A tryptophan on a helix, with a phenylalanine nearby, marks this site on our target, an EthD domain-containing protein from Xylariales.

Target sequence: MVAATVSVCYPAGVKFDMDYYIKTHMPLVQKHWAKHGLKSWKVGHYTNPEAPYAVQAWLEWEDLSQWGKATATPEAKEIFDDIANFSDKTPVTLSGTITGGASW

Starting minibinder, 77 residues: ASEAEIRRLKREVDRNFYAMLFYKRQGQLAAPILQEAVRRGEISRAEAEGQLQIARDWSENKRQKYLEYRRLYREAQ

Modelled complex:
Amino acid sequence: MVAATVSVCYPAGVKFDMDYYIKTHMPLVQKHWAKHGLKSWKVGHYTNPEAPYAVQAWLEWEDLSQWGKATATPEAKEIFDDIANFSDKTPVTLSGTITGGASW
Amino acid sequence: ASEAEIRRLKREVDRNFYAMLFYKRQGQLAAPILQEAVRRGEISRAEAEGQLQIARDWSENKRQKYLEYRRLYREAQ
């Protein structure tokens, strides 16, 4: 069960290496954070011309406190420093609780 | 200095400036989450402060790099 959502959004106009992101960066994130409550990730690429962001990752967590603790540990530094290897801009991060959903 | 070197230095100035802001924002996002964990007894106050200090140290490291590259960039022009 997941109670928290974190979105990582890279601004429109970013020079972004999607192959590295999917094949190297997100697996690194999973390696460090799956044991600490990260339950899933997915990545989208926005193509509409007025989008304020070009790339968004969704990360779902068991609990928001797990994300808060995970981002303030030394292992998180490896994850955050890796951003420069695929993006020429830093992302905006959104964090909060999941208040509902459905799938079919 | 060469045009290529001036452009490289400008990229480093910008990269470190935005990294400094990014790490500052990560600490700002984590702080209320960690303080709530303290209130719930999940971590000690000392643990929460230690983790927040790590985030501040990361931002300060990027600030120092930003300032150094800014100095080099000004000197190269």
């Amino acid at each position: 069960m997941v109670a928290a959502t974190v979105s990582v959004c890279y601004p429109a106009g970013v020079k972004f290496d999607m192959d590295y992101y999917i094949k190297t960066h997100m697996p690194l994130v999973q390696k460090h954070w799956a044991k600490h409550g990260l339950k899933s990730w997915k990545v989208g690429h926005y193509t509409n011309p007025e989008a304020p962001y070009a790339v968004q990752a969704w990360l779902e967590w068991e609990d928001l406190s797990q994300w808060g603790k995970a981002t303030a540990t030394p292992e998180a530094k490896e994850i955050f420093d890796d951003i420069a290897n695929f993006s020429d801009k830093t992302p905006v991060t959104l964090s909060g609780t999941i208040t509902g959903g459905a799938s079919w | 200095a060469s045009e290529a070197e001036i452009r490289r230095l400008k990229r480093e100035v910008d990269r470190n400036f935005y990294a400094m802001l990014f790490y500052k924002r990560q600490g700002q996002l984590a702080a209320p989450i960690l303080q709530e964990a303290v209130r719930r007894g999940e971590i000690s106050r000392a643990e929460a402060e230690g983790q927040l200090q790590i985030a501040r140290d990361w931002s300060e490291n990027k600030r120092q790099k930003y300032l150094e590259y800014r100095r080099l960039y000004r000197e190269a022009q």

Every structure and outcome here is computed, and none has been confirmed by experiment. Residues we discuss up to position 62 are the binder's, and higher numbers are the target's. Each mutant is made from the current lead, the best design so far, and compared with it.

Q: Binder Gln26 rests on target Phe80 and hydrogen-bonds to Thr93, while Gln51 touches Ala72. Would switching to Gln26→Tyr + Gln51→Asn improve our design?

A: No, a large predicted setback. Neither new residue can be placed reliably, so the cause stays open.

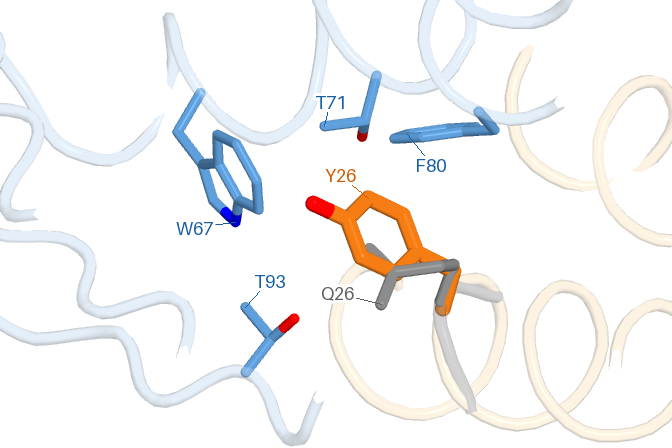
Gln26→Tyr near target Trp67, Phe80 and Thr93, with the old side chain gray, the new orange and target residues blue. In every panel, a dashed line is a polar contact in that particular model; the discussion ignores those that don't recur across predictions.

Q: Glu42, in the binder's loop, grazes target Ser65 and Lys69, and Ile54 grazes Ala72. Any binding penalty from Glu42→Arg + Ile54→Gln?

A: Yes, a heavy one is predicted, with no dependable pose. Arginine might repel Lys69, but that is conjecture.

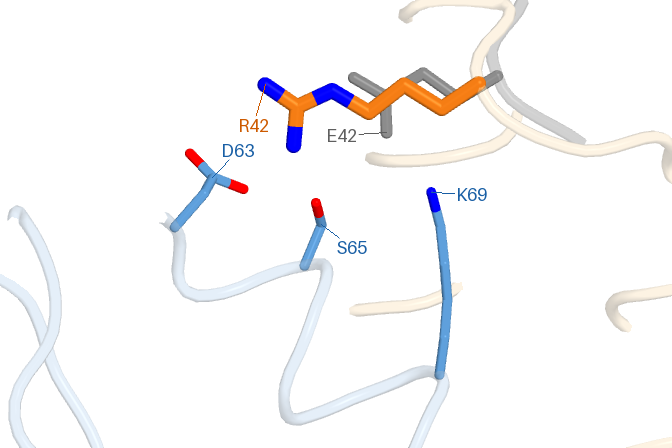
Glu42→Arg laid onto the earlier pose, near target Asp63, Ser65 and Lys69.

Q: On the binder's first helix, Gln26 meets Phe80 and Thr93, and Leu29 lies against Trp67 and Thr93. How does Gln26→Val + Leu29→Asn affect the thermodynamic favourability of binding?

A: It goes down in the prediction. The pose is uncertain, though shorter side chains plausibly cover this aromatic patch less well.

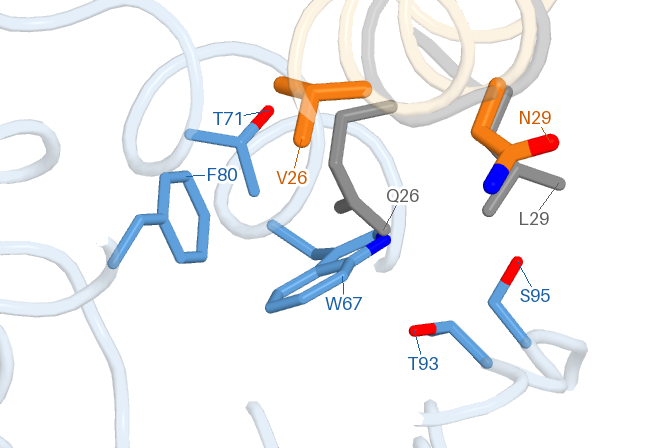
Gln26→Val + Leu29→Asn near target Trp67, Phe80 and Thr93.

Q: Binder Arg15 just reaches Ala84, and Gln51 sits on Ala72. Is Arg15→Trp + Gln51→Leu worse at binding than the current lead?

A: No, it is predicted to be better, and both substitutions carry forward. Leu51 stays on Ala72, while Trp15 spreads over Ile83, Ala84, Asp88, Lys89 and Thr90. The broad ring probably buries more surface, though leucine may also contribute.

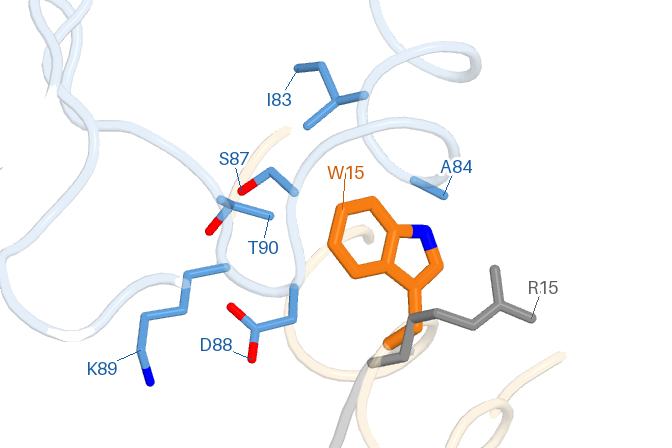
Arg15→Trp near target Ile83, Ala84 and Ser87 through Thr90.

Q: Binder Arg40 forms a salt bridge with Asp63, and Trp58 covers Ala72, Thr73, Ala76 and Lys77. Is Arg40→His + Trp58→Leu favourable or unfavourable for binding?

A: Strongly unfavourable, as modelled. No trustworthy pose emerges, but losing a charge pair and a large ring together is a plausible cause.

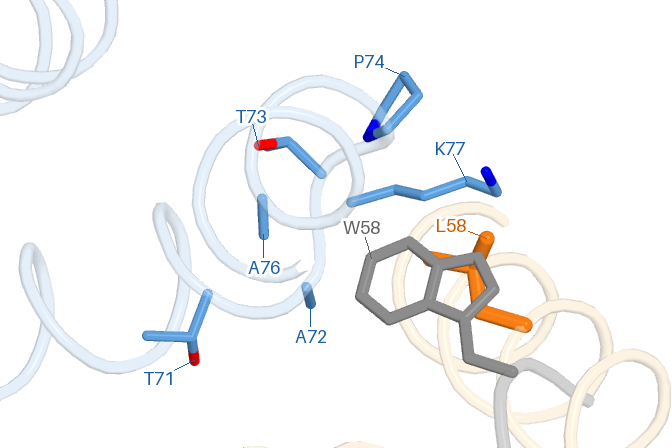
Trp58→Leu near target Ala72, Thr73, Ala76 and Lys77.

Q: Binder Leu34 lies on Gly68 and Lys69, and Glu42 now hydrogen-bonds to Ser65 near the like-charged Asp63. Does Leu34→Gln + Glu42→His leave binding unchanged?

A: No, predicted binding falls sharply. The geometry is unresolved; perhaps the flat helix surface at Gly68 prefers a nonpolar partner.

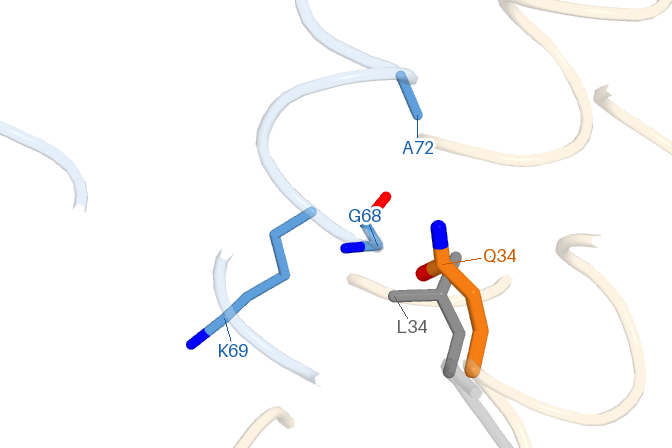
Leu34→Gln laid onto the earlier pose, near target Gly68, Lys69 and Ala72.

Q: Binder Tyr18 and Arg25 both brush Thr90, and Arg25 also skims Pro91. Would trading the current lead for Tyr18→Asn + Arg25→Phe be an improvement?

A: No, a computed setback. Asn18 still brushes Thr90, and Phe25 finds no lasting contact. Such small changes do not explain the result.

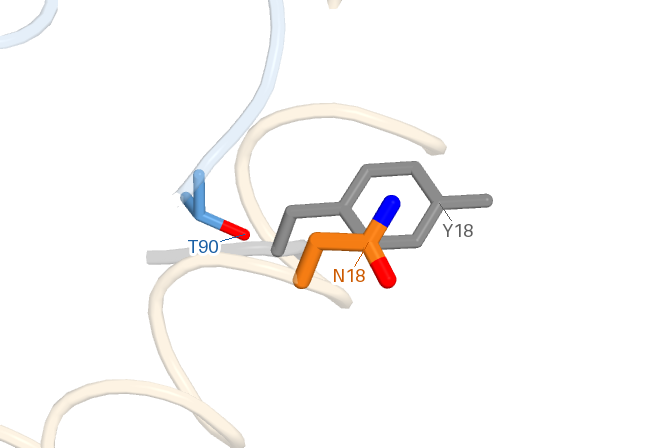
Tyr18→Asn beside target Thr90.

Q: On the binder's second helix, Ile54 hardly meets Ala72, and Asn61 has no steady partner. Any binding penalty from Ile54→Asn + Asn61→Glu?

A: None; it is a large predicted bonus, and we keep both. Asn54 hydrogen-bonds to the Ala72 backbone, Glu61 forms a salt bridge with Lys77 despite nearby Asp81, and Leu51 gains contact with Thr73. Either new polar pairing could account for the gain.

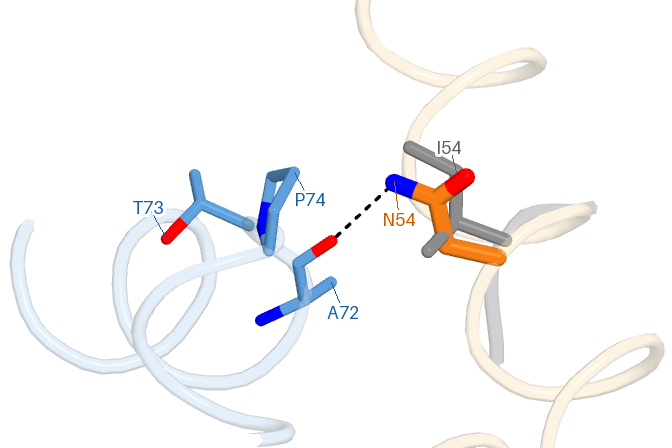
Ile54→Asn near target Ala72, Thr73 and Pro74.

Q: Binder Gln26 still engages Phe80 and Thr93, and Glu42 bonds to Ser65. What does Gln26→Tyr + Glu42→Gln do to the favourability of binding?

A: It drops steeply in the model. Tyr26 settles on Trp67 and Thr71, Gln42 lets go of the target, Leu29 loses Trp67 and Thr93, and Trp58 loses Ala72. Both tyrosine mutants fare badly, suggesting that the ring crowds its neighbours, although neither tests it alone.

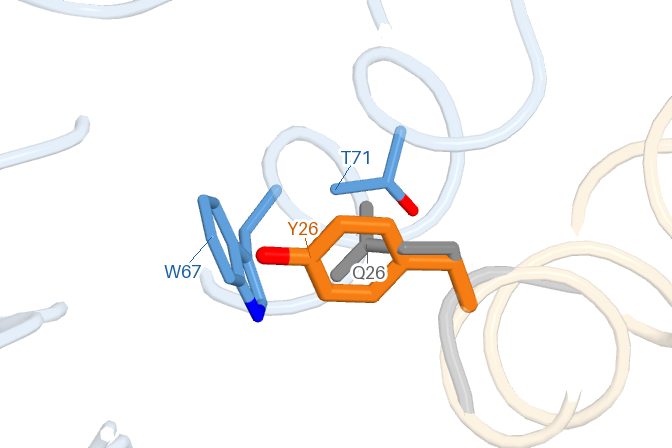
Gln26→Tyr near target Trp67 and Thr71, with the old binder laid onto the new pose.

Q: Binder Tyr18 skims Thr90, while Arg45 and Ala55 make no consistent contact. Does Tyr18→Gln + Arg45→Glu + Ala55→Leu bind worse than the current lead?

A: No, it is predicted to bind better and becomes the current lead. Gln18 hydrogen-bonds to the backbone of Asp88 and Thr90, Leu55 reaches Ala72, and Glu45 stays clear. Gln26 trades its Thr93 bond for contact with Trp67 and Thr71, Phe22 leaves Ile83, and Tyr23 loses its bond to the Asp81 backbone. The additions apparently outweigh the losses.

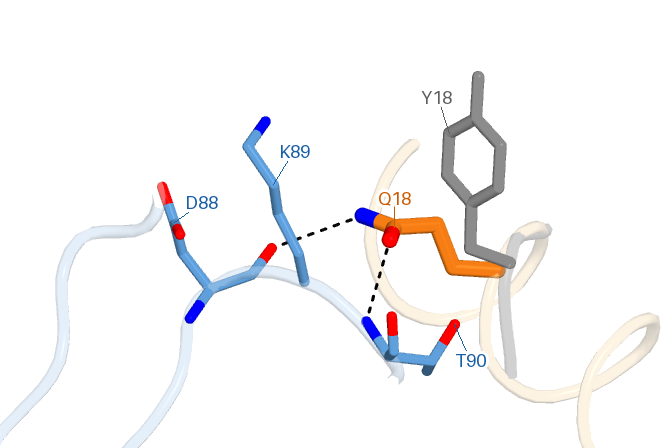
Tyr18→Gln near target Asp88, Lys89 and Thr90.

Q: Binder Trp15 covers the patch around Ile83 and Lys89, and Trp58 spans Ala72, Thr73, Pro74 and Lys77. Is Trp15→Ser + Trp58→Leu favourable or unfavourable?

A: Unfavourable for predicted binding. Ser15 scarcely reaches Ala84, Leu58 retains only Lys77, and Gln18 loses its backbone bonds. The smaller side chains probably cannot replace the surface the rings supply.

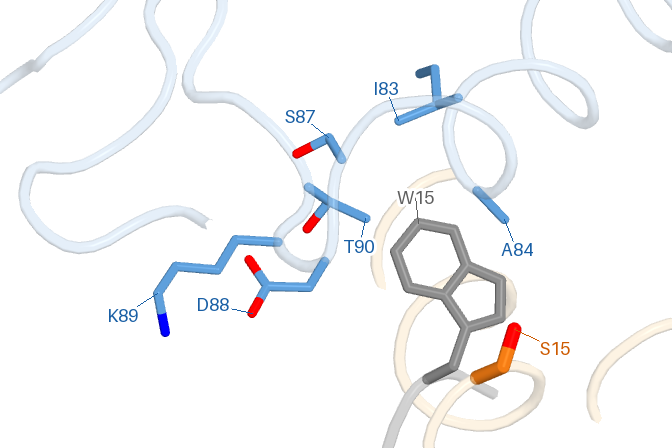
Trp15→Ser near target Ile83, Ala84 and Ser87 through Thr90.

Q: Binder Gln18 holds the backbone of Asp88 and Thr90, and Ile33 leans on Leu64 and Trp67. Does Gln18→Glu + Ile33→Trp leave binding unchanged?

A: Yes, about unchanged as computed, so the current lead stays. Glu18 hydrogen-bonds to Thr90, and Trp33 keeps the same partners. Position 33 seems to have room for a larger hydrophobic group.

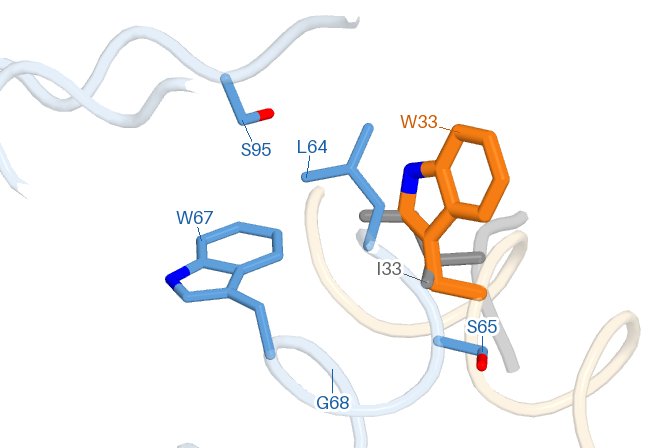
Ile33→Trp near target Leu64, Ser65 and Trp67.

Q: Binder Gln26 nestles among Trp67, Thr71 and Phe80, hydrogen-bonding to Thr71, and Arg40 pairs with Asp63. Would adopting Gln26→Met + Arg40→Lys improve matters?

A: No, the predicted change is lateral, and we keep neither. Met26 touches the same residues plus Thr93, while Lys40 has no stable partner. Either the lost polar contacts matter little, or flexible methionine compensates through packing.

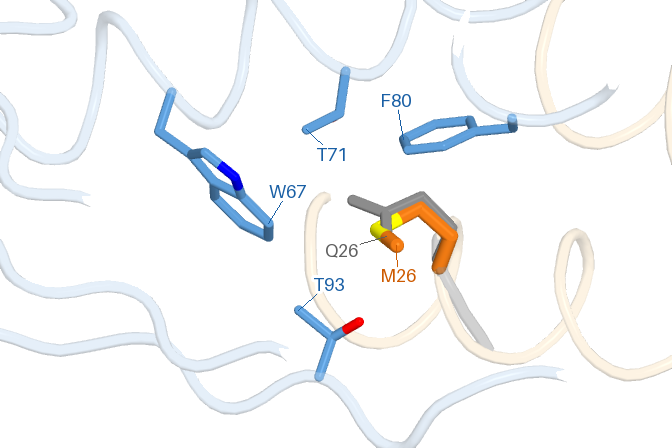
Gln26→Met near target Trp67, Thr71, Phe80 and Thr93.

Q: Binder Ala19 lightly touches Thr90, and Phe22 fits against Phe80, Thr90 and Pro91. Any binding penalty from Ala19→Asn + Phe22→Ser?

A: Yes, a modelled penalty. Both new residues merely graze Thr90, and Gln18 loses its backbone bonds. The phenyl ring likely fills a hydrophobic gap and helps position Gln18.

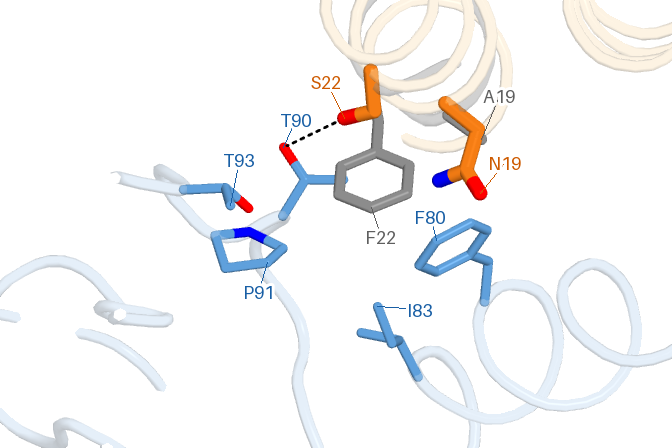
Ala19→Asn + Phe22→Ser near target Phe80, Thr90 and Pro91.

Q: Binder Trp15 covers its patch around Ile83, Gln26 meets Trp67, Thr71 and Phe80, and Leu34 touches Gly68 and Lys69. How does binding favourability respond to Trp15→Arg + Gln26→Ile + Leu34→Phe?

A: It is expected to fall. Arg15 keeps only Ala84, Ile26 meets Thr71 and Thr93 but neither aromatic, and Phe34 retains leucine's partners. Reduced coverage at 15 and 26 is the likelier cause.

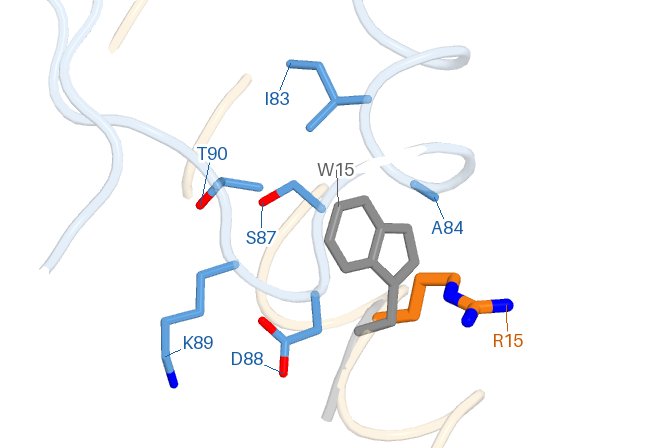
Trp15→Arg near target Ile83, Ala84 and Ser87 through Thr90.

Q: Binder Phe22 contacts Phe80, Thr90 and Pro91, and Ile33 contacts Leu64 and Trp67. Is Phe22→Asp + Ile33→Glu a worse binder than the current lead?

A: Yes, it is predicted to be worse. Asp22 hydrogen-bonds to Thr90 but abandons Phe80 and Pro91, Glu33 stays against Leu64 and Trp67, and Gln18's backbone bonds disappear. Charges probably pay for shedding water beside these nonpolar surfaces.

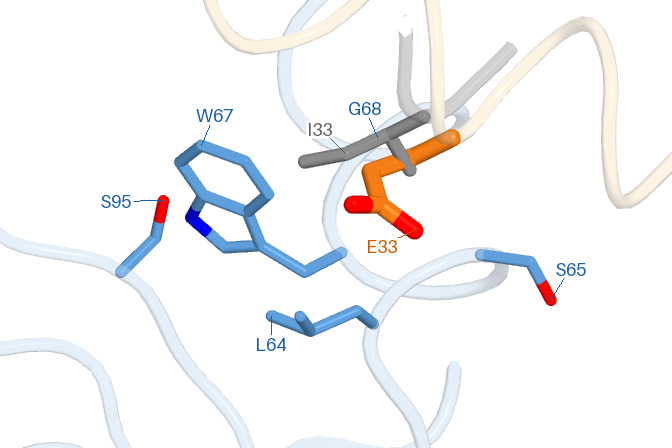
Ile33→Glu near target Leu64, Ser65 and Trp67.

Q: Binder Trp15 and Gln18 both engage the target loop at Asp88 and Thr90, and Leu55 rests on Ala72. Is Trp15→His + Gln18→Thr + Leu55→Asn favourable or unfavourable?

A: Highly unfavourable, by prediction. All three new residues make only glancing contacts, and Gln26 loses Trp67 and Thr71. Shrinking several contact residues together seems to loosen the wider interface.

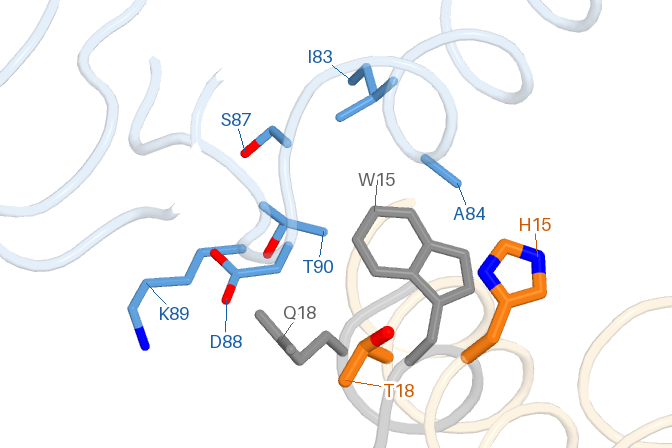
Trp15→His + Gln18→Thr near target Ala84, Asp88 and Thr90.

The best design, predicted to bind far better than the start, carries Arg15→Trp + Tyr18→Gln + Arg45→Glu + Gln51→Leu + Ile54→Asn + Ala55→Leu + Asn61→Glu.

Final sequence: ASEAEIRRLKREVDWNFQAMLFYKRQGQLAAPILQEAVRRGEISEAEAEGLLQNLRDWSEEKRQKYLEYRRLYREAQ

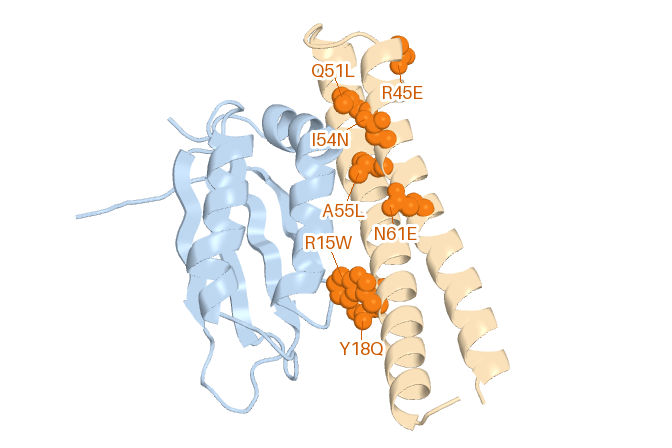
The final complex, target pale blue and binder pale orange, with side chains that differ from the start as orange spheres.

So what does this target want? Since substitutions always come in groups, each preference is an inference. On the binder's first helix, the predictions favour tryptophan at 15 over target Ile83 and the adjoining loop, a hydrogen-bonding side chain long enough to reach that loop from 18, and aromatics at 22 and 23 against Phe80. Position 26 suits flexible glutamine or methionine, while 29, 33 and 34 suit hydrophobic side chains around Trp67 and Gly68.

On the second helix, they favour leucines at 51 and 55 around target Ala72, asparagine at 54 for its backbone, tryptophan at 58, and glutamate at 61 facing Lys77. They disfavour smaller replacements for the rings at 15, 22 and 58, tyrosine or beta-branched residues at 26, and polar or acidic groups against the target's hydrophobic patches.